A 90-residue minibinder against FlgN from Pseudobutyrivibrio

The target is FlgN, a flagellar export chaperone, from Pseudobutyrivibrio; the chain used here may be one domain of it. The binder is a 90-residue helical minibinder. Every complex described below is a computed model, and each verdict on binding is calculated from such models, not measured at the bench.

Target sequence: MENMDYVVMLRESLEKKVDILEVLLIRNKEQAAILQDPNTSPDDLEKNMNMKAELIDRIVMLDDGFEQLFNRVKAILDEDRDSYADEIRLMQDLIRRITELTADVEATEYKNKEYAKTRFSNIKKDLREVKKSGDVVSSYYKNMMANNKVDEPAFWDKKK
Starting binder sequence: MTLEEKYERIRRDKKEVKLLSKFYKDFAKFMFRRIERRVKNAKSPSELIIIRFFLFDLLMDEAFEGMIELSEELEEQSEEMKKKLKKKKK

This is the structural model for those sequences.
């Protein structure tokens, strides 16, 4: 492989990472909305989580071997900066963008973790409410039917 | 509530707790990769101390342990309601 081939490989890897991080940030903002909306279904959350998992797997694959490639390219550029001046500027911009996007993704991940904790707390409350609720209608009606068929169905507590 | 309404709420709660547990595992894995990079680049003992506290909080988060306990209880309640519904069939 020629030196320019290594430089192009690094640039393309950085470009792909920017694209993936931009989509991941969008999925994190969607996730925040899902977690804060009590009317969303578990299916909505699951679909979002699956899309995020795919994006993260792609980032992990791109990061595999990145340090070796980066160090190789850095050595090439240190020996001949003038021949690669445009590529250096472009890659510096890409790295700056990746740093910014990564910070934004981390911030939204942390916020979404807090939203998820609130959602979990609400499920705890729901279980307590379910356990406190009695089986009012069925038990009362069965006792009336078992004792005698003539009793009219009592109008049980009818509110839901 | 009716027994059927209780069963459906418990089923939904079970699915949601399972998804939240997976969410937390995914969050932890993502942040762990960031921790590894910060450890590699740490320049001072105080940076390492901060990283160690974050890692400990992540691994020992009471919400995660509570999710496991709640998932087990929801499973038990679901089976209990399912048995009661079989007795009421027809």
């Amino acid at each position: 492989m020629e030196n320019m081939d290594y430089v192009v490989m690094l640039r393309e890897s950085l470009e792909k990472k920017v694209d993936i991080l931009e989509v991941l940030l969008i999925r994190n903002k969607e996730q925040a909305a899902i977690l804060q909306d009590p009317n969303t279904s578990p299916d909505d959350l699951e679909k979002n989580m699956n899309m995020k998992a795919e994006l993260i797997d792609r980032i992990v694959m791109l990061d595999d071997g990145f340090e070796q490639l980066f160090n190789r390219v850095k050595a090439i550029l240190d020996e001949d900066r003038d021949s690669y001046a445009d590529e250096i500027r472009l890659m510096q911009d890409l790295i700056r963008r990746i740093t910014e996007l990564t910070a934004d993704v981390e911030a939204t991940e942390y916020k979404n973790k807090e939203y998820a904790k609130t959602r979990f707390s609400n499920i705890k409350k729901d279980l307590r409410e379910v356990k406190k609720s009695g089986d009012v209608v069925s038990s009362y009606y069965k006792n009336m039917m078992a004792n005698n068929k003539v009793d009219e169905p009592a109008f049980w507590d009818k509110k839901k | 509530m009716t027994l059927e309404e209780k069963y459906e709420r418990i089923r939904r709660d079970k699915k949601e707790v399972k998804l939240l547990s997976k969410f937390y595992k995914d969050f932890a894995k993502f942040m762990f990769r960031r921790i590894e990079r910060r450890v590699k680049n740490a320049k001072s003992p105080s940076e390492l101390i901060i990283i160690r506290f974050f890692l400990f909080d992540l691994l020992m988060d009471e919400a995660f342990e509570g999710m496991i306990e709640l998932s087990e209880e929801l499973e038990e309640q679901s089976e209990e309601m399912k048995k009661k519904l079989k007795k009421k069939k027809k």

The site is helical and mixed in character. One target helix offers a nonpolar strip, with Ala116, Phe120, Ile123, Leu127 and Val130, interspersed with basic residues such as Lys113, Arg119 and Lys131. Around it lie acidic residues, among them Asp43, Glu46, Asp63, Glu67, Glu106 and Glu109, and a second nonpolar area with Pro42, Met49, Ile56 and Val60. In the starting model the binder's first helix makes most of the contacts, its third helix adds a smaller set along the strip, and its second helix touches nothing on the target.

1. The first variant carries R33H and A63F. In the starting sequence, binder Arg33 on the first helix lies against target Val60, and binder Ala63, at the start of the third helix, makes a small contact with target Lys117. The double mutation is predicted to stabilize the complex, and both changes enter the parent sequence. His33 keeps Val60 and gains a hydrogen bond to target Asp63, while Phe63 now covers Ala116, Lys117 and Phe120. Binder Lys29 also pairs with target Asp57. The larger aromatic surface at 63 and the new polar contact at 33 probably both help, but the two are not tested apart.

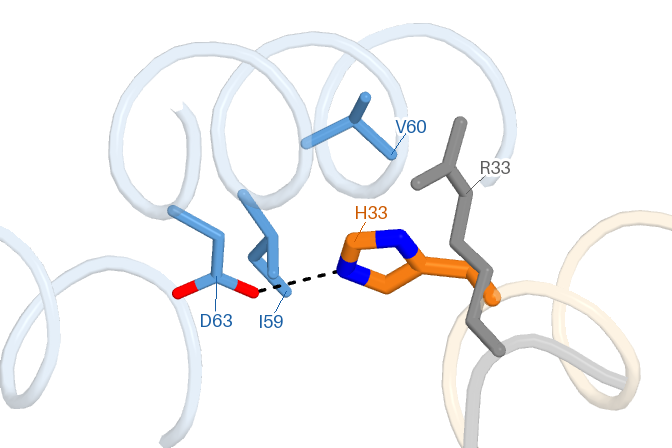
R33H in close-up, with the old side chain gray, the new one orange, and target residues Ile59, Val60 and Asp63 blue. Here and below, any dashes link polar atoms that lie close in one sampled model; some don't hold up in repeat predictions, and the text doesn't count them.

2. The next variant is L20E, in the middle of the binder's first helix. Leu20 sits against target Ala116, Arg119 and Phe120. The calculation disfavors this mutation heavily: no reliable placement of the variant on the target emerges, so there are no new contacts to read. The likely reason is that a charged side chain is costly to bury beside Ala116 and Phe120, and the nearby positive charge of Arg119 does not make up for it. The parent sequence stands.

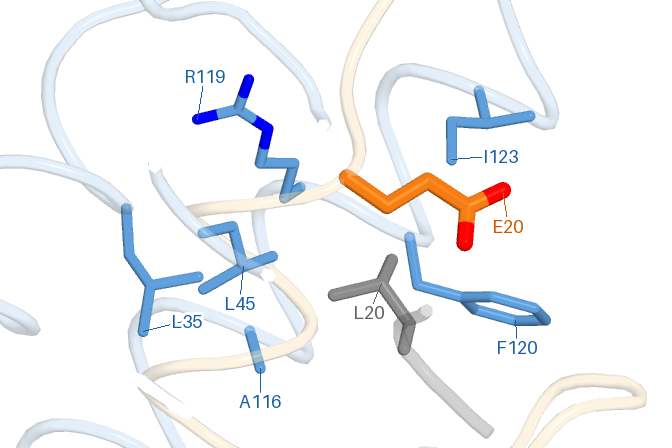
L20E laid onto the earlier design's pose, with target residues Leu35, Leu45, Ala116, Arg119, Phe120 and Ile123.

3. E73D shortens an acidic side chain on the binder's third helix. Glu73 rests on target Leu127 and forms a salt bridge with target Lys131. The variant is expected to bind about as well as the parent sequence, which is kept. Asp73 retains both contacts, and the only listed loss is some packing of binder Glu16 on target Arg119. Conserving the negative charge is probably what matters here.

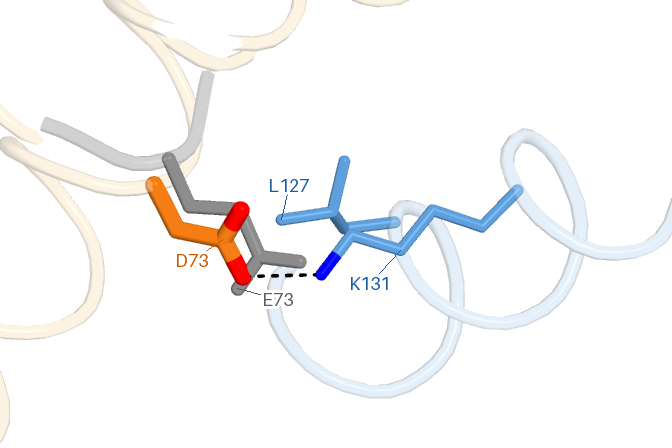
E73D in close-up, with target residues Leu127 and Lys131.

4. R37E reverses a charge near the end of the first helix. Arg37 forms salt bridges with target Asp63 and Glu67 and a hydrogen bond to the backbone of Asp63, though it also sits close to the like-charged Lys17 of the target. By calculation the change is neutral, and the parent sequence is retained. Glu37 still lies against Asp63, now with two negative charges close together. Such a swap would normally be expected to cost something, and the contacts do not explain why it doesn't.

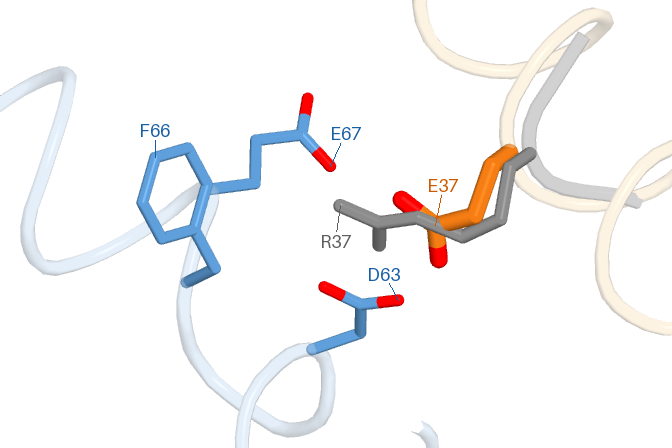
R37E in close-up, with target residues Asp63, Phe66 and Glu67.

5. Here D13E and L19F are made together on the first helix. Asp13 packs on target Ile123 and Asp126, with an unfavorable like charge at the latter; Leu19 packs on target Pro42 and Glu46. The pair is predicted to destabilize the complex and is dropped. Glu13 keeps the same neighbors, including the repulsion, and Phe19 adds target Leu45. Elsewhere, binder Arg9 loses its salt bridge with target Glu129, and binder Lys6 its packing on target Ser133. Those losses may account for the result, but nothing shows which mutation causes them.

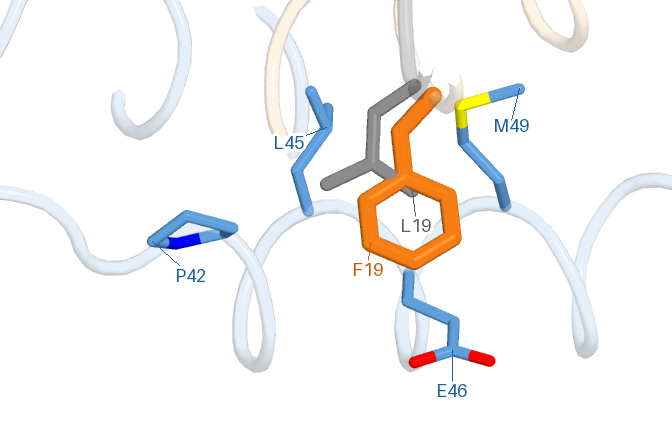
L19F in close-up, with target residues Pro42, Leu45, Glu46 and Met49.

6. This variant combines K22S and K40M, both on the first helix. Lys22 lies along target Met49, and Lys40 only grazes target Glu67. The calculation sees no real difference, so neither mutation is adopted. Ser22 all but loses Met49, whereas Met40 settles against Glu67. Both positions may simply be marginal, although a small loss at one could also be hiding a small gain at the other.

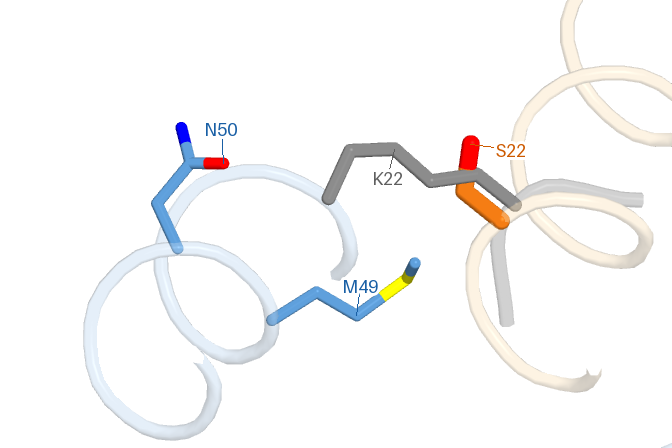
K22S in close-up, with target residues Met49 and Asn50.

7. V17W puts the largest side chain in place of a small one on the first helix. Val17 packs on target Ile123. The variant is expected to be a much weaker binder, and the parent sequence stays as it was. Trp17 does touch Ile123 and also Leu127, but the whole binder shifts, and Lys6 loses its packing on target Val130 and Ser133 while Arg9 loses its salt bridge with Glu129. Tryptophan is probably too bulky for the space at this position.

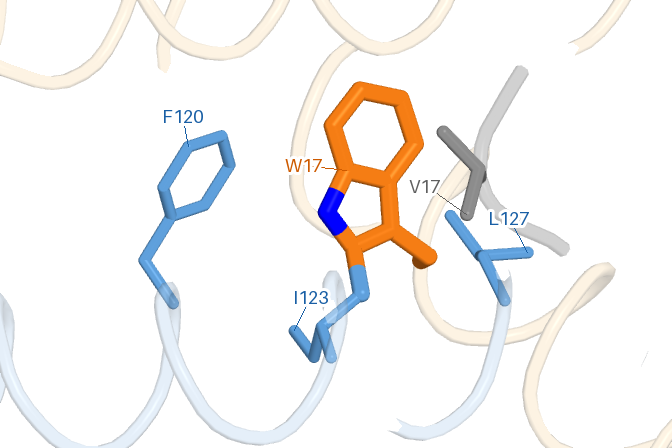
V17W in the new pose, with the old binder laid onto it and target residues Phe120, Ile123 and Leu127.

8. M67L exchanges one nonpolar side chain for another on the third helix. Met67 packs on target Phe120. The calculation favors leucine, and M67L joins R33H and A63F in the parent sequence. Leu67 makes the same contact with Phe120, and the one listed gain is that binder Phe63 now also reaches target Lys113. As a single mutation it earns the credit, but so small a change in contacts does not fully explain the benefit.

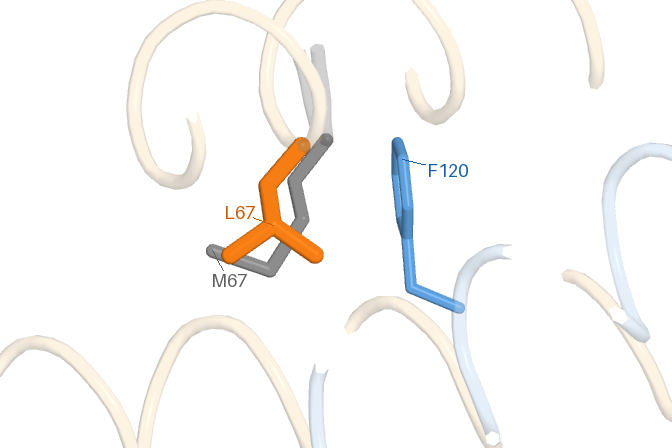
M67L in close-up, with target residue Phe120.

9. E16I replaces a charged residue of the first helix with a nonpolar one. Glu16 forms a salt bridge with target Arg119 and packs on target Ile123. The variant is predicted to be far less stable in complex and is set aside. Ile16 actually touches more, packing on Pro42, Arg119 and Ile123, yet the salt bridge is gone, and binder Lys6 and Arg9 lose contacts with Val130, Ser133 and Glu129. The extra nonpolar contact apparently does not repay the lost charge pairing with Arg119.

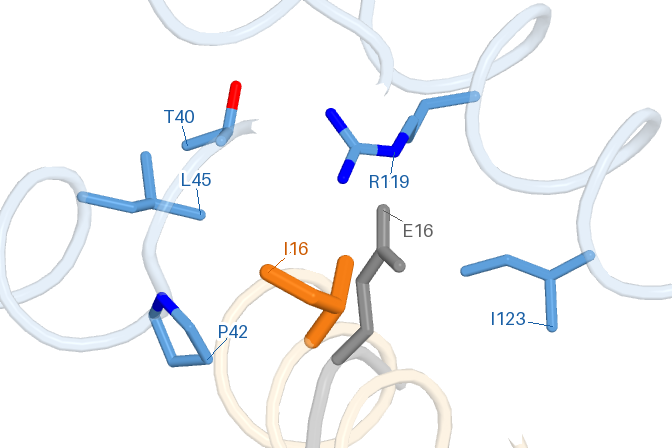
E16I in close-up, with target residues Thr40, Pro42, Leu45, Arg119 and Ile123.

10. Y24D changes an aromatic residue of the first helix to an acid. In the model, Tyr24 just brushes target Lys113. The mutation is strongly disfavored by the calculation, with no dependable arrangement of the complex, and the parent sequence is unchanged. An acid near a lysine might look attractive, and so slight a contact cannot explain so large a loss. The cause may lie within the binder itself, but the contacts do not show it.

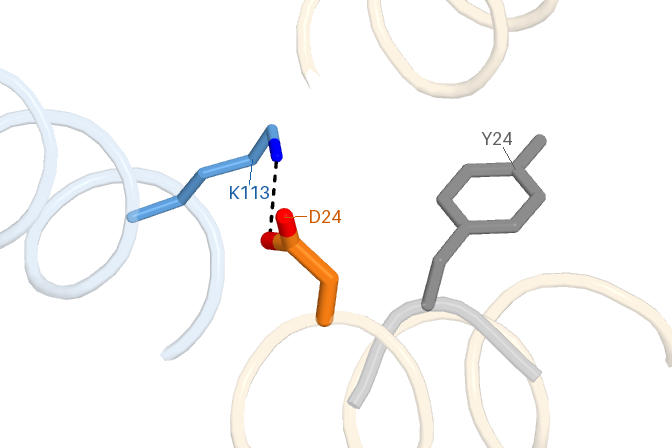
Y24D in close-up, with target residue Lys113.

11. K15R on the first helix is paired with L70F on the third. Lys15 packs on target Pro42 and forms a salt bridge with target Asp43; Leu70 packs on target Phe120, Ile123 and Lys124. Predicted binding is essentially level with the parent sequence, which carries on unaltered. Arg15 keeps its contacts and adds a salt bridge with Glu46, and Phe70 extends to Leu127. Both mutations preserve the character of the side chain, which fits a neutral result, though the added contacts bring no visible gain.

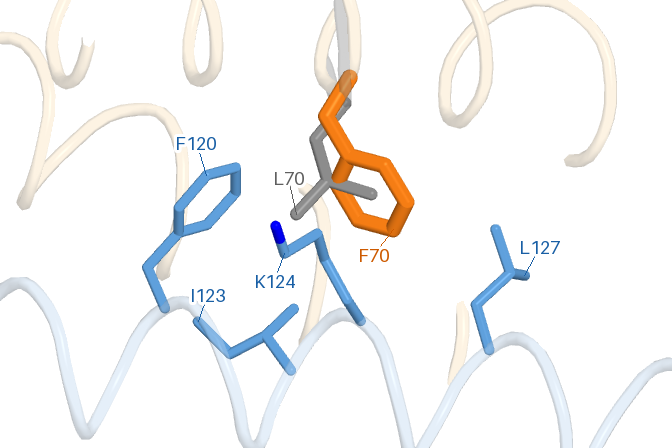
L70F in close-up, with target residues Phe120, Ile123, Lys124 and Leu127.

12. D26N on the first helix and Q77Y on the third come together next. Asp26 makes only glancing contact with target Met49, Ala53 and Ile56, and Gln77 packs on target Leu127 and Lys131. The double variant is rated on a par with the parent sequence and is not carried forward. Asn26 forms a hydrogen bond to the backbone of Met49 and packs on Ala53 and Ile56; Tyr77 gives up Leu127 for Val130 and keeps Lys131. The new polar contact may be offset by the cost of burying polar groups, but a pair cannot settle that.

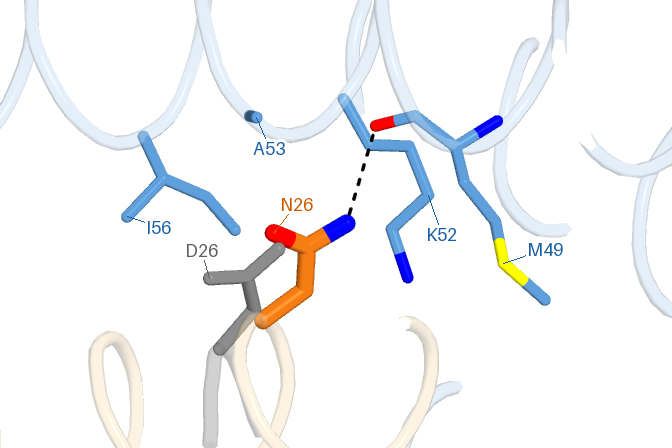
D26N in close-up, with target residues Met49, Lys52, Ala53 and Ile56.

13. Q77Y is now tried alone. As before, Gln77 lies on target Leu127 and Lys131 near the edge of the interface. The mutation neither strengthens nor weakens the predicted complex appreciably, and glutamine remains. Tyr77 again trades Leu127 for Val130, and binder Glu73 gains some packing on Lys131. Exchanging one nonpolar neighbor for another is a plausible reason for the even result.

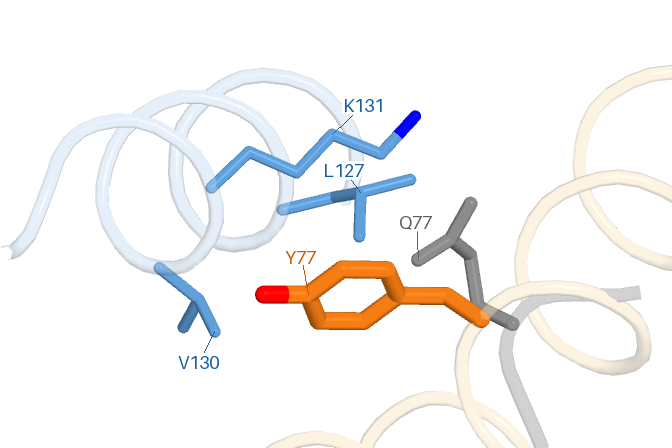
Q77Y in close-up, with target residues Leu127, Val130 and Lys131.

14. F27N on the first helix is combined with L67V on the third. Phe27 packs on target Glu109, Tyr110 and Lys113, and Leu67 on target Phe120. This variant is expected to be a weaker binder, so both parent residues stay. Asn27 gains a hydrogen bond to Glu109 but loses Tyr110 and Lys113; Val67 still meets Phe120, while binder Phe63 loses Lys113. Losing the aromatic surface at 27 is a likely contributor, but the smaller side chain at 67 may share the blame.

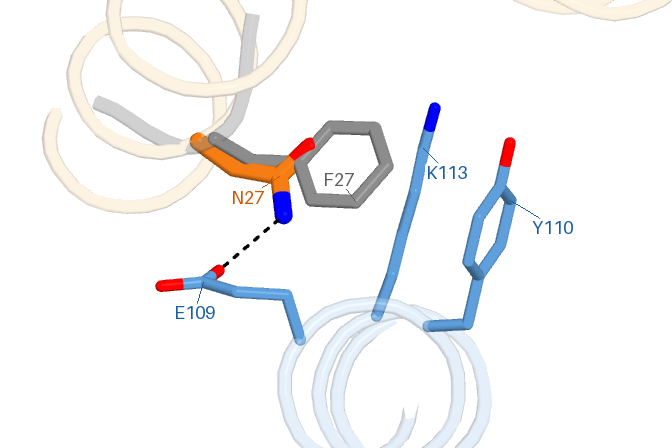
F27N in close-up, with target residues Glu109, Tyr110 and Lys113.

15. D26N returns by itself. Asp26 still only skims target Met49, Ala53 and Ile56. On its own the mutation leaves the predicted binding where it was, and aspartate is kept. Asn26 again forms the hydrogen bond to the Met49 backbone and packs on Ala53 and Ile56, and binder Lys22 now pairs with target Glu46, while binder Arg34 loses its packing on Glu106. The extra contacts, then, carry little weight in the calculation.

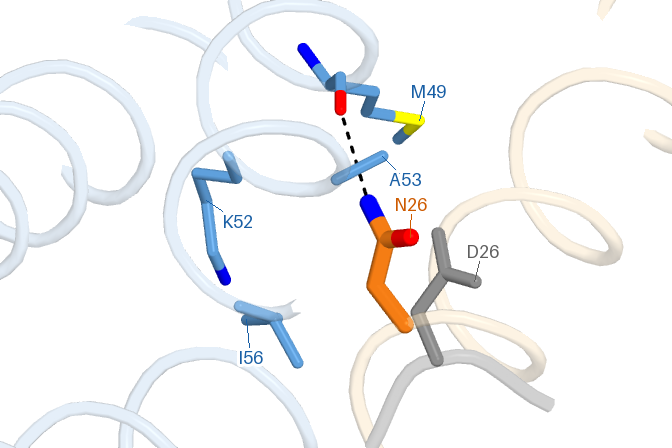
D26N as a single mutation in close-up, with target residues Met49, Lys52, Ala53 and Ile56.

16. F27Y revisits position 27 with the aromatic ring preserved. Phe27 touches target Glu109, Tyr110 and Lys113. The variant comes out even with the parent sequence, which is left alone. Tyr27 holds Glu109 and Lys113 but no longer Tyr110, and binder Lys15 loses its salt bridge with Asp43. Keeping an aromatic side chain probably preserves most of what this position offers.

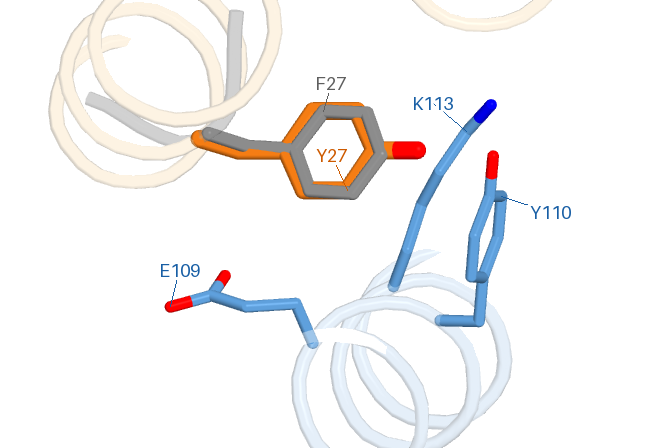
F27Y in close-up, with target residues Glu109, Tyr110 and Lys113.

17. The last variant carries K15R and V17N on the first helix. Lys15 packs on target Pro42 and pairs with Asp43, and Val17 packs on target Ile123. The pair is predicted to destabilize the complex severely, without a trustworthy binding pose, and is rejected. K15R was tolerated alongside L70F, so suspicion falls on V17N, where a polar amide replaces a nonpolar side chain facing Ile123. That remains an inference, as V17N is never tested alone.

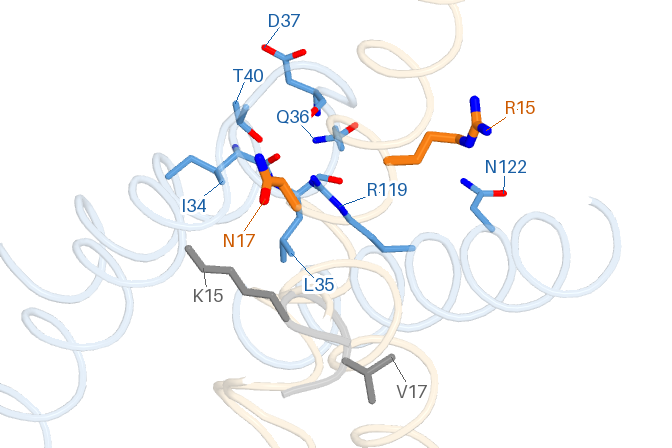
V17N and K15R laid onto the earlier design's pose, with target residues Ile34, Leu35, Gln36, Asp37, Thr40, Arg119 and Asn122.

The best design overall is therefore the parent sequence reached at the eighth variant, the starting binder with R33H, A63F and M67L. It is expected to be a much stronger binder than the starting sequence.

Final binder sequence: MTLEEKYERIRRDKKEVKLLSKFYKDFAKFMFHRIERRVKNAKSPSELIIIRFFLFDLLMDEFFEGLIELSEELEEQSEEMKKKLKKKKK

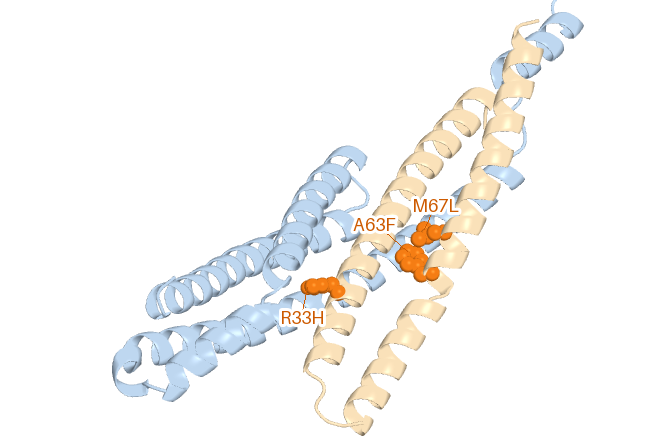
The whole final complex, with the target pale blue, the binder pale orange, and the side chains that differ from the start shown as orange spheres.

What the predictions favor for this target is a nonpolar core with charges matched around it. The core is the strip of Ala116, Phe120, Ile123 and Leu127. Binder position 20 needs a nonpolar side chain there, as glutamate fails badly. Position 17 appears to want one that is nonpolar and also small: tryptophan is far worse, and asparagine probably is too, though it was tried only with K15R. Leucine is the preferred choice at 67 over methionine, and valine is in doubt because it came with F27N. Phenylalanine at 63 looks useful facing Ala116, Lys117 and Phe120, but it shares its credit with histidine at 33, which meets Val60 and Asp63. Position 27 accepts either phenylalanine or tyrosine against Glu109 and Lys113, and asparagine is suspect.

Among the charges, glutamate at 16 opposite Arg119 is the one to protect, since isoleucine there is strongly disfavored despite touching more of the target. An acid at 73, facing Lys131, works at either length. Tyrosine at 24 should also stay rather than become aspartate, even though its contacts do not say why.

Other positions are more forgiving: 26, 37 and 77 each tolerate a single substitution with little predicted effect. The main things to avoid are a charge buried against the nonpolar strip, excess bulk at 17, and the assumption that more contacts mean tighter binding, which the predictions here repeatedly fail to support.